The target is Maturase K from Rotaria.

Target sequence: MDPRHLYYTFWNINSRLNHLIVSVNSLQFIIDEEENKELITTLAPHIGLLQVNTWDEIDLREFCNLYSLILARPSSIQLKQIRADTMPNLIYLLLYSNVIFFSPKQLIYDVFSNRFSHLRSARLGYTLVNVLS

Starting minibinder sequence: MKEIKVEFEFISEKSKKKYKKTIILESNLSEKKIKKAIDEILDIAKEFAKKNGKFKVDIIYIKQ

Here is the predicted structure of the unmutated complex.
């Protein structure tokens, strides 16, 4: 079920419906356009799969139960937010290569040092533009 | 046992040629050795880019 639909249709109607919504621990949230920040904050702990296809700099620190993270346009701040202590259950990680212009070294180190204990696969794509030093 | 696969894909800006490099790391290496191996791989990529312009990198981790 679409988490936006759950939030806008049922949130705060009564305590039983709120309890039902938050009992779903593996919601899939695909962000194709700018989203309401309150919606994101409310739903973040209940999202298991997050896919961000926009330039929106969503704060990843609230998504503590992710098993899958897909970022099409990660910012340097968001790359620093992908940490094993905040995402201990992460299984799949995909960063698209065409929009990152620097090496995310700490994330690369963390992945390859097995700090993400449940990680099965990751694809860390980025583009470097060489300039004379 | 786990193997960590790292793939690099380089696209020369001048020639449009694609270069692909695959390196396999054993998962039981110490964190220091893994960091050193990754730094050496990234240094190779930077040296290639100095000669060829921008390049795309795909680092692929697969835990078997």
């Amino acid at each position: 079920m679409d988490p936006r639909h759950l939030y806008y249709t049922f949130w705060n109607i009564n305590s039983r419906l709120n309890h039902l919504i938050v009992s779903v621990n593996s919601l899939q949230f695909i962000i194709d356009e700018e989203e309401n920040k309150e919606l994101i904050t409310t739903l973040a702990p209940h999202i298991g799969l997050l896919q961000v296809n926009t330039w929106d700099e969503i704060d990843l620190r609230e998504f503590c139960n992710l098993y899958s993270l897909i970022l099409a346009r990660p910012s340097s701040i968001q790359l620093k937010q992908i940490r094993a202590d905040t995402m201990p259950n992460l299984i799949y990680l995909l960063l698209y290569s065409n929009v990152i212009f620097f090496s995310p070294k700490q994330l690369i180190y963390d992945v390859f040092s097995n700090r993400f204990s449940h990680l099965r696969s990751a694809r860390l794509g980025y583009t470097l533009v060489n300039v004379l030093s | 046992m786990k193997e960590i696969k790292v793939e690099f894909e380089f696209i020369s800006e001048k020639s449009k040629k694609k270069y692909k490099k695959t390196i396999i790391l054993e998962s039981n290496l110490s964190e220091k050795k893994i960091k050193k191996a990754i730094d050496e791989i990234l240094d190779i990529a930077k040296e290639f880019a100095k000669k060829n312009g921008k390049f795309k990198v795909d680092i692929i981790y697969i835990k078997q």

All structures and the effects of every mutation are inferred from computer predictions, and none is measured.

Problem: The starting design is the current lead. In its third strand, Ile59 rests against the target's Ile108, Phe112 and Tyr126 and makes a backbone hydrogen bond with target Leu124. Does mutating isoleucine 59 to glutamine leave the predicted affinity intact?

Solution: No, predicted affinity drops sharply, and the lead is unchanged. The variant has no reliable bound structure. A polar amide probably suits this hydrophobic patch poorly, since it would shed water without finding good hydrogen-bond partners.

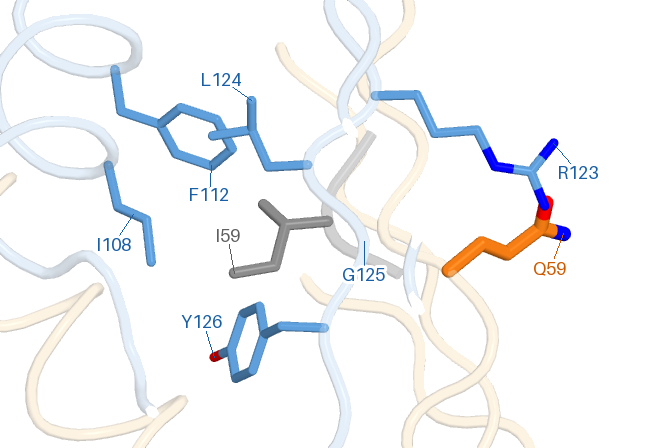
Isoleucine 59 (gray) to glutamine (orange), overlaid on the earlier design's pose, with target residues including Ile108, Phe112 and Tyr126 in blue. Each close-up shows one of several predicted models, with close polar atoms joined by dashes; the description keeps to bonds found in a majority of the models.

Problem: Leu25, in the binder's second strand, makes no consistent contact with the target. Is it true that leucine 25 to alanine would leave predicted binding unaffected?

Solution: Yes, it is essentially unaffected, and the mutation is not kept. Ala25 also lacks a lasting contact, which suggests that the interface does not depend on a large side chain here.

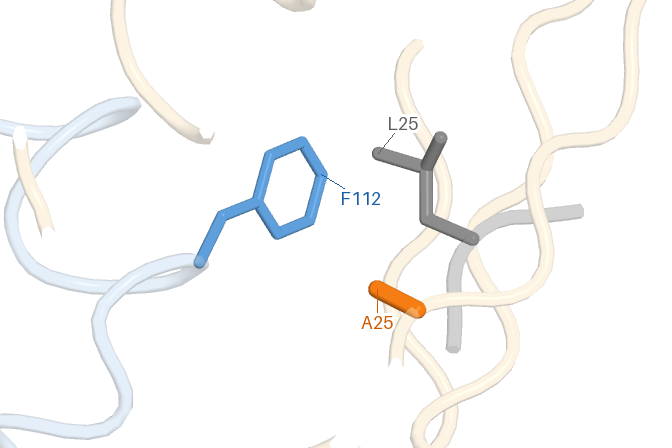
Leucine 25 to alanine, shown with target Phe112.

Problem: Lys35, on the binder's helix, lies against target Tyr109. Is the lysine 35 to leucine variant predicted to improve on the current lead?

Solution: No, it is a predicted step backward and is discarded. No dependable pose emerges, so the cause is uncertain. Lysine can lay its flexible chain along an aromatic ring while keeping its charge in water, which a branched leucine may be unable to imitate.

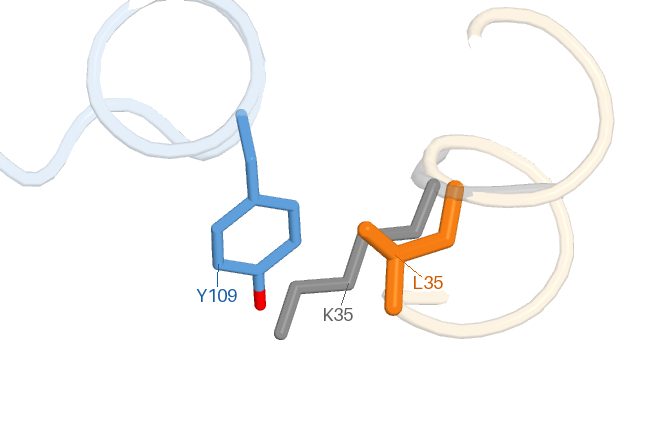
Lysine 35 to leucine, shown with target Tyr109.

Problem: Lys50, on the binder's helix, only grazes target Asn130. Label the lysine 50 to serine variant as a predicted gain, loss or neutral change in binding.

Solution: Neutral, so the lead stands. Ser50 makes a hydrogen bond to target Asn130 through the backbone. Such a bond at the edge of an interface competes with water, which may be why it adds nothing evident.

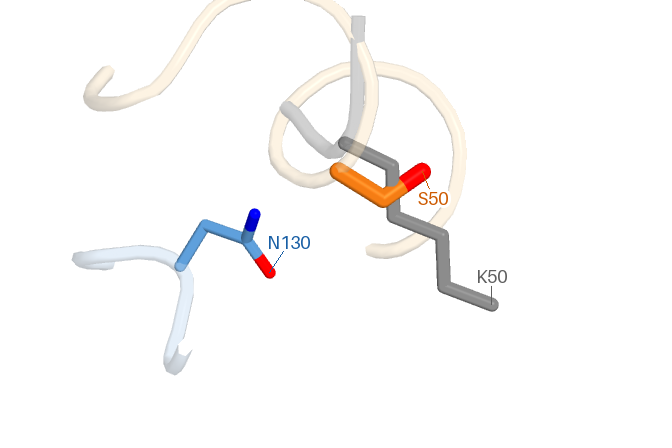
Lysine 50 to serine, shown with target Asn130.

Problem: Val57, in the binder's third strand, pairs its backbone with target Tyr126 and also nestles against that residue. What is your best estimate: does valine 57 to threonine strengthen, weaken or preserve binding?

Solution: It weakens binding greatly, by this prediction, and is rejected. The variant cannot be placed on the target with confidence. Threonine has nearly the shape of valine but swaps a methyl for a hydroxyl, so the likely problem is polarity in a sheltered spot.

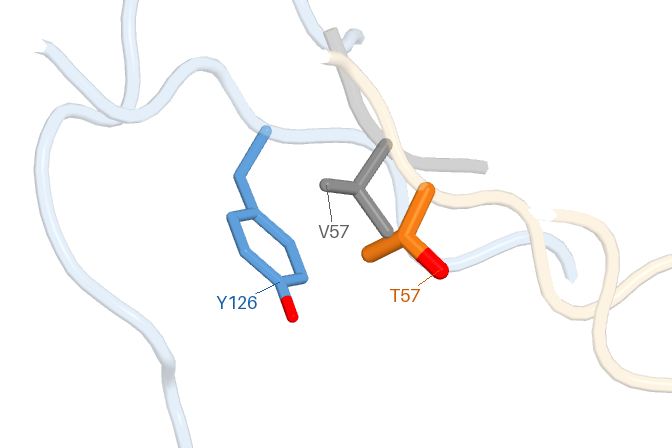
Valine 57 to threonine, overlaid on the earlier design's pose beside target Tyr126.

Problem: Asp58, in the binder's third strand, forms a salt bridge with target Arg123. How should the aspartate 58 to arginine variant rank against the current lead in predicted binding?

Solution: About level with the lead, which stays. Arg58 lies along target Arg123, bringing positive charges close together. Arginines can stack despite their charge, and this contact may offset the repulsion, or the salt bridge may have been worth little.

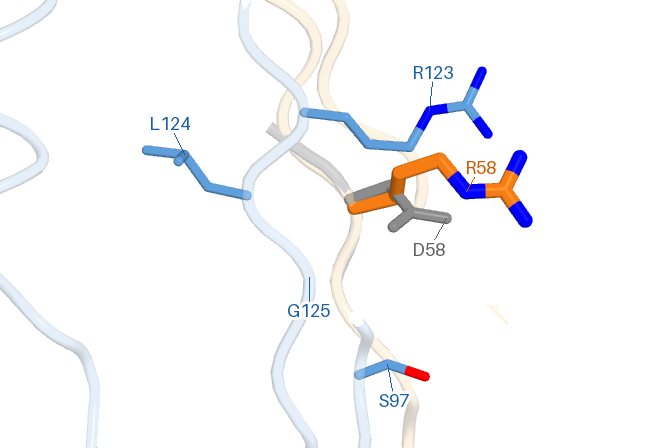
Aspartate 58 to arginine, shown with target Ser97, Arg123, Leu124 and Gly125.

Problem: Lys5, in the binder's first strand, has no persistent contact with the target. Does lysine 5 to alanine leave the predicted affinity intact?

Solution: Yes, predicted affinity is intact, and the lead is unchanged. Ala5 makes only marginal contact with target Phe112, while binder Asp39 gains a salt bridge with target Lys105. Neither seems to matter much.

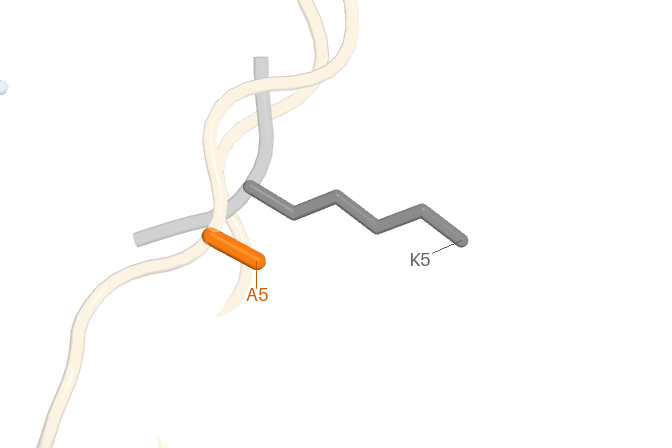
Lysine 5 to alanine, with no target residue near enough to be drawn.

Problem: The current lead still has Asp58 in a salt bridge with target Arg123. Is it true that aspartate 58 to asparagine would leave predicted binding unaffected?

Solution: No, predicted binding rises, and this variant becomes the current lead. Asn58 sits against target Arg123 without a salt bridge. Together with the arginine variant, this suggests that the charge pair is dispensable. A neutral amide may be cheaper to shield from water than either charged group, though the contacts alone do not explain the gain.

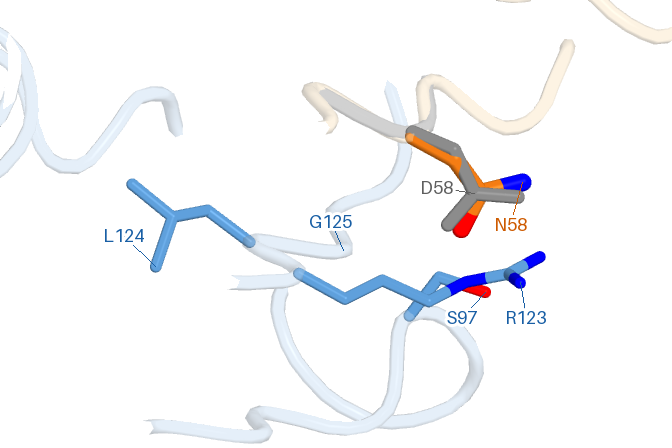
Aspartate 58 to asparagine, shown with target Ser97, Arg123, Leu124 and Gly125.

Problem: Glu31, on the binder's helix, touches target Ser113 and forms a salt bridge with target Arg115. Is the glutamate 31 to tyrosine variant predicted to improve on the current lead?

Solution: No, it is predicted to fall behind, and Glu31 stays. Tyr31 meets the target's Tyr109 and Ser113 but gives up the salt bridge, and binder Phe55 loses its packing against target Leu128. The added aromatic contact apparently does not repay these losses.

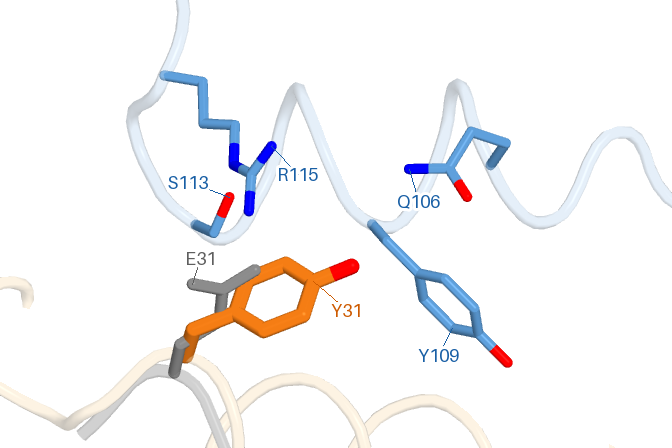
Glutamate 31 to tyrosine, shown with target Gln106, Tyr109, Ser113 and Arg115.

Problem: Binder Ile59 sits among the target's Ile108, Phe112 and Tyr126, with its backbone bonded to target Leu124. Label the isoleucine 59 to histidine variant as a predicted gain, loss or neutral change.

Solution: A large loss, so the lead holds. No trustworthy bound arrangement is found. Like glutamine, histidine carries polar atoms that need partners, which this oily patch probably cannot supply.

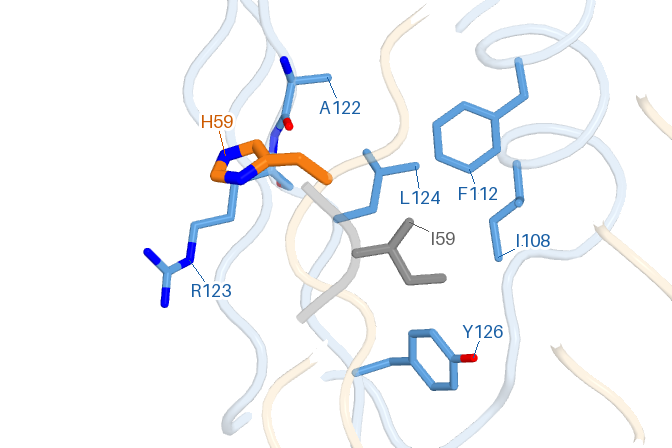
Isoleucine 59 to histidine, overlaid on the earlier design's pose near target Ile108, Phe112, Leu124 and Tyr126.

Problem: Ile62, in the binder's third strand, just brushes target Arg120. By your best estimate, does isoleucine 62 to leucine strengthen, weaken or preserve binding?

Solution: It weakens predicted binding severely and is dropped. The variant's pose is uncertain, and so faint an original contact does not explain the result. One possibility is that isoleucine, which branches close to the backbone and favors strands, holds this segment in shape better than leucine.

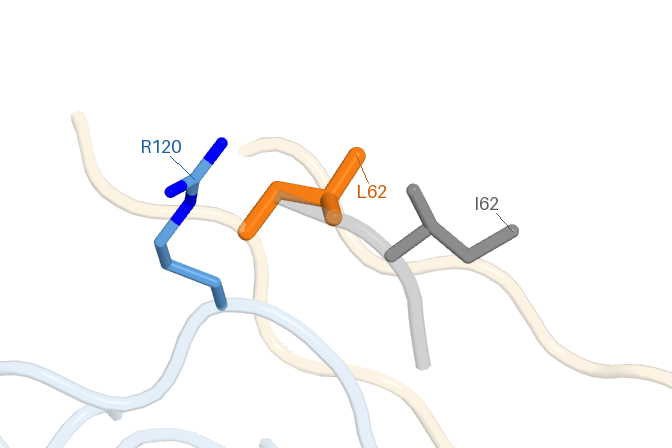
Isoleucine 62 to leucine, overlaid on the earlier design's pose beside target Arg120.

Problem: Phe55, in the binder's third strand, pairs its backbone with target Leu128 and leans its ring on the same residue. How should the phenylalanine 55 to tryptophan variant rank against the current lead in predicted binding?

Solution: Below the lead, so it is not kept. Trp55 retains the backbone hydrogen bond but loses the packing against target Leu128. The larger ring may be too bulky to settle there.

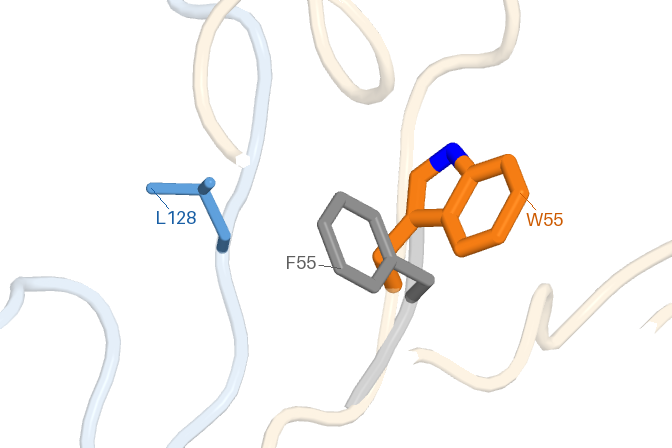
Phenylalanine 55 to tryptophan, shown with target Leu128.

Problem: Phe8, in the binder's first strand, has only a glancing contact with target Phe112. Does phenylalanine 8 to isoleucine leave the predicted affinity intact?

Solution: No, predicted affinity drops, and Phe8 stays. Ile8 has no regular target contact, and the contacts of the binder's helix rearrange. Its Glu31 and Ile34 now meet target Tyr109, and its Ile41 meets target Phe112. However, Glu31 lets go of the target's Ser113 and Arg115, and binder Asp39 loses its hydrogen bond to target Tyr109. Phe8 may therefore help position the helix from within the binder.

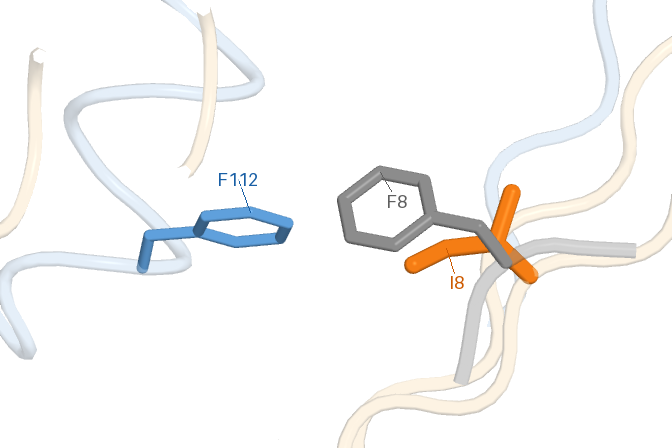
Phenylalanine 8 to isoleucine, shown with target Phe112.

Problem: In the current lead, Phe55 still meets target Leu128 through both backbone and side chain. Is it true that phenylalanine 55 to isoleucine would leave predicted binding unaffected?

Solution: No, predicted binding rises, and this variant, which also carries Asn58, becomes the current lead. Ile55 keeps both interactions with target Leu128, and binder Leu42 gains a contact with target Ser103. Given the tryptophan result, a compact, strand-favoring hydrophobic residue seems to fit here better than a large ring.

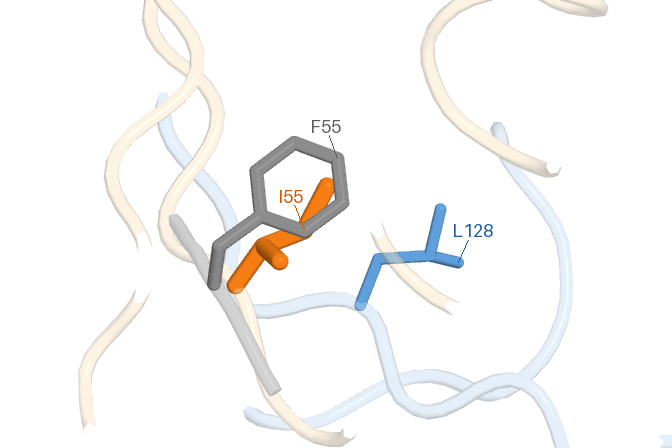
Phenylalanine 55 to isoleucine, shown with target Leu128.

Problem: Tyr61, in the binder's third strand, is surrounded by the target's Val111, Phe112, Leu119, Ser121 and Ala122. It hydrogen-bonds to target Asn114 and pairs its backbone with Ala122. Is the tyrosine 61 to histidine variant predicted to improve on the current lead?

Solution: No, it is a predicted setback and is set aside. His61 keeps the backbone pairing and still touches Val111 and Phe112, but loses the remaining packing and the bond to Asn114. Elsewhere, binder Ile60 gains contact with target Arg123, while binder Phe8 and Leu42 part from target Phe112 and Ser103, respectively. The smaller ring probably cannot fill the pocket or reach as far as tyrosine's hydroxyl.

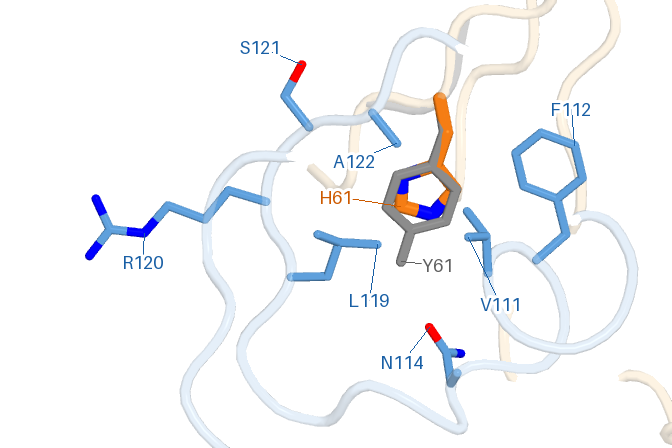
Tyrosine 61 to histidine, shown with target residues including Val111, Phe112, Asn114, Leu119 and Ala122.

Problem: In the current lead, Ile59 touches the target's Ile108 and Phe112 and pairs its backbone with target Leu124. Label the isoleucine 59 to phenylalanine variant as a predicted gain, loss or neutral change.

Solution: A gain, making it the current lead. Phe59 keeps those interactions and reaches target Tyr126, restoring a contact seen in the starting design. Binder Glu9 gains a salt bridge with target Arg123, binder Asn58 regains contact with that arginine, and binder Lys56 meets target Ser97. Binder Phe8 and Leu42 lose their contacts with target Phe112 and Ser103, respectively. A larger nonpolar ring likely fills the patch better, without the polar atoms of glutamine or histidine.

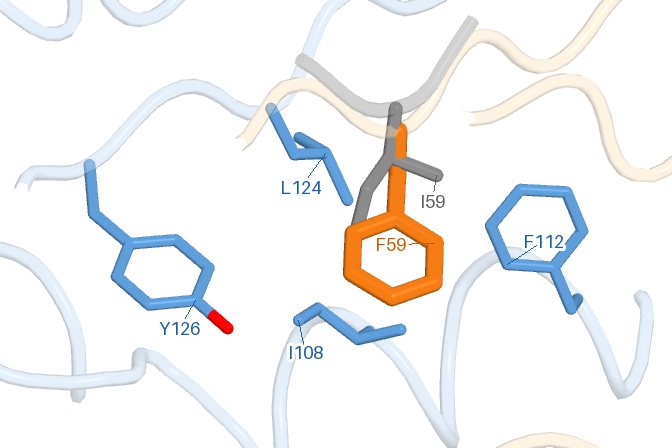
Isoleucine 59 to phenylalanine, shown with target Ile108, Phe112, Leu124 and Tyr126.

The best design overall combines aspartate 58 to asparagine, phenylalanine 55 to isoleucine and isoleucine 59 to phenylalanine. It is predicted to bind far better than the starting design, with a confidently modelled interface.

Final sequence: MKEIKVEFEFISEKSKKKYKKTIILESNLSEKKIKKAIDEILDIAKEFAKKNGKIKVNFIYIKQ

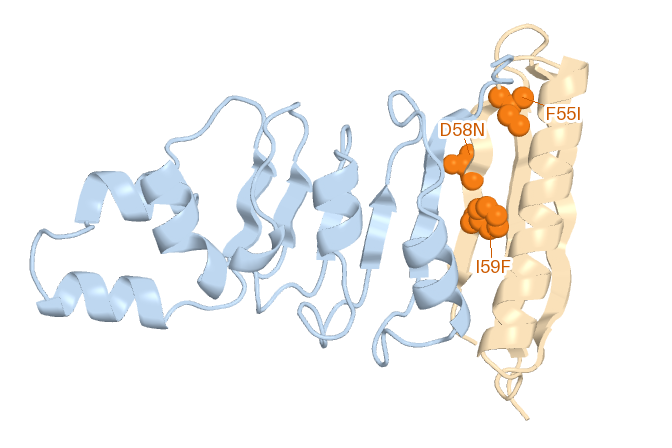
The whole final complex, with the target in pale blue, the binder in pale orange and the side chains that differ from the start as orange spheres.

The predictions favor a binder strand that pairs its backbone with the target's Ala122, Leu124, Tyr126 and Leu128 and presents well-fitted, largely hydrophobic side chains. On the binder, that means compact isoleucine at 55 against target Leu128, nonpolar valine at 57 against target Tyr126, and phenylalanine at 59 among target Ile108, Phe112 and Tyr126. Binder position 61 favors tyrosine, which both packs widely and bonds to target Asn114, while position 58 does best with neutral asparagine beside target Arg123.

The binder's helix covers the target's Ile108, Tyr109 and Phe112, and the predictions favor keeping its Lys35 against target Tyr109 and its Glu31 near target Arg115. They disfavor polar side chains at binder positions 57 and 59, extra bulk at 55 and a smaller ring at 61. They also argue against casually replacing binder Phe8 or Ile62, which appear to matter more than their light target contacts suggest.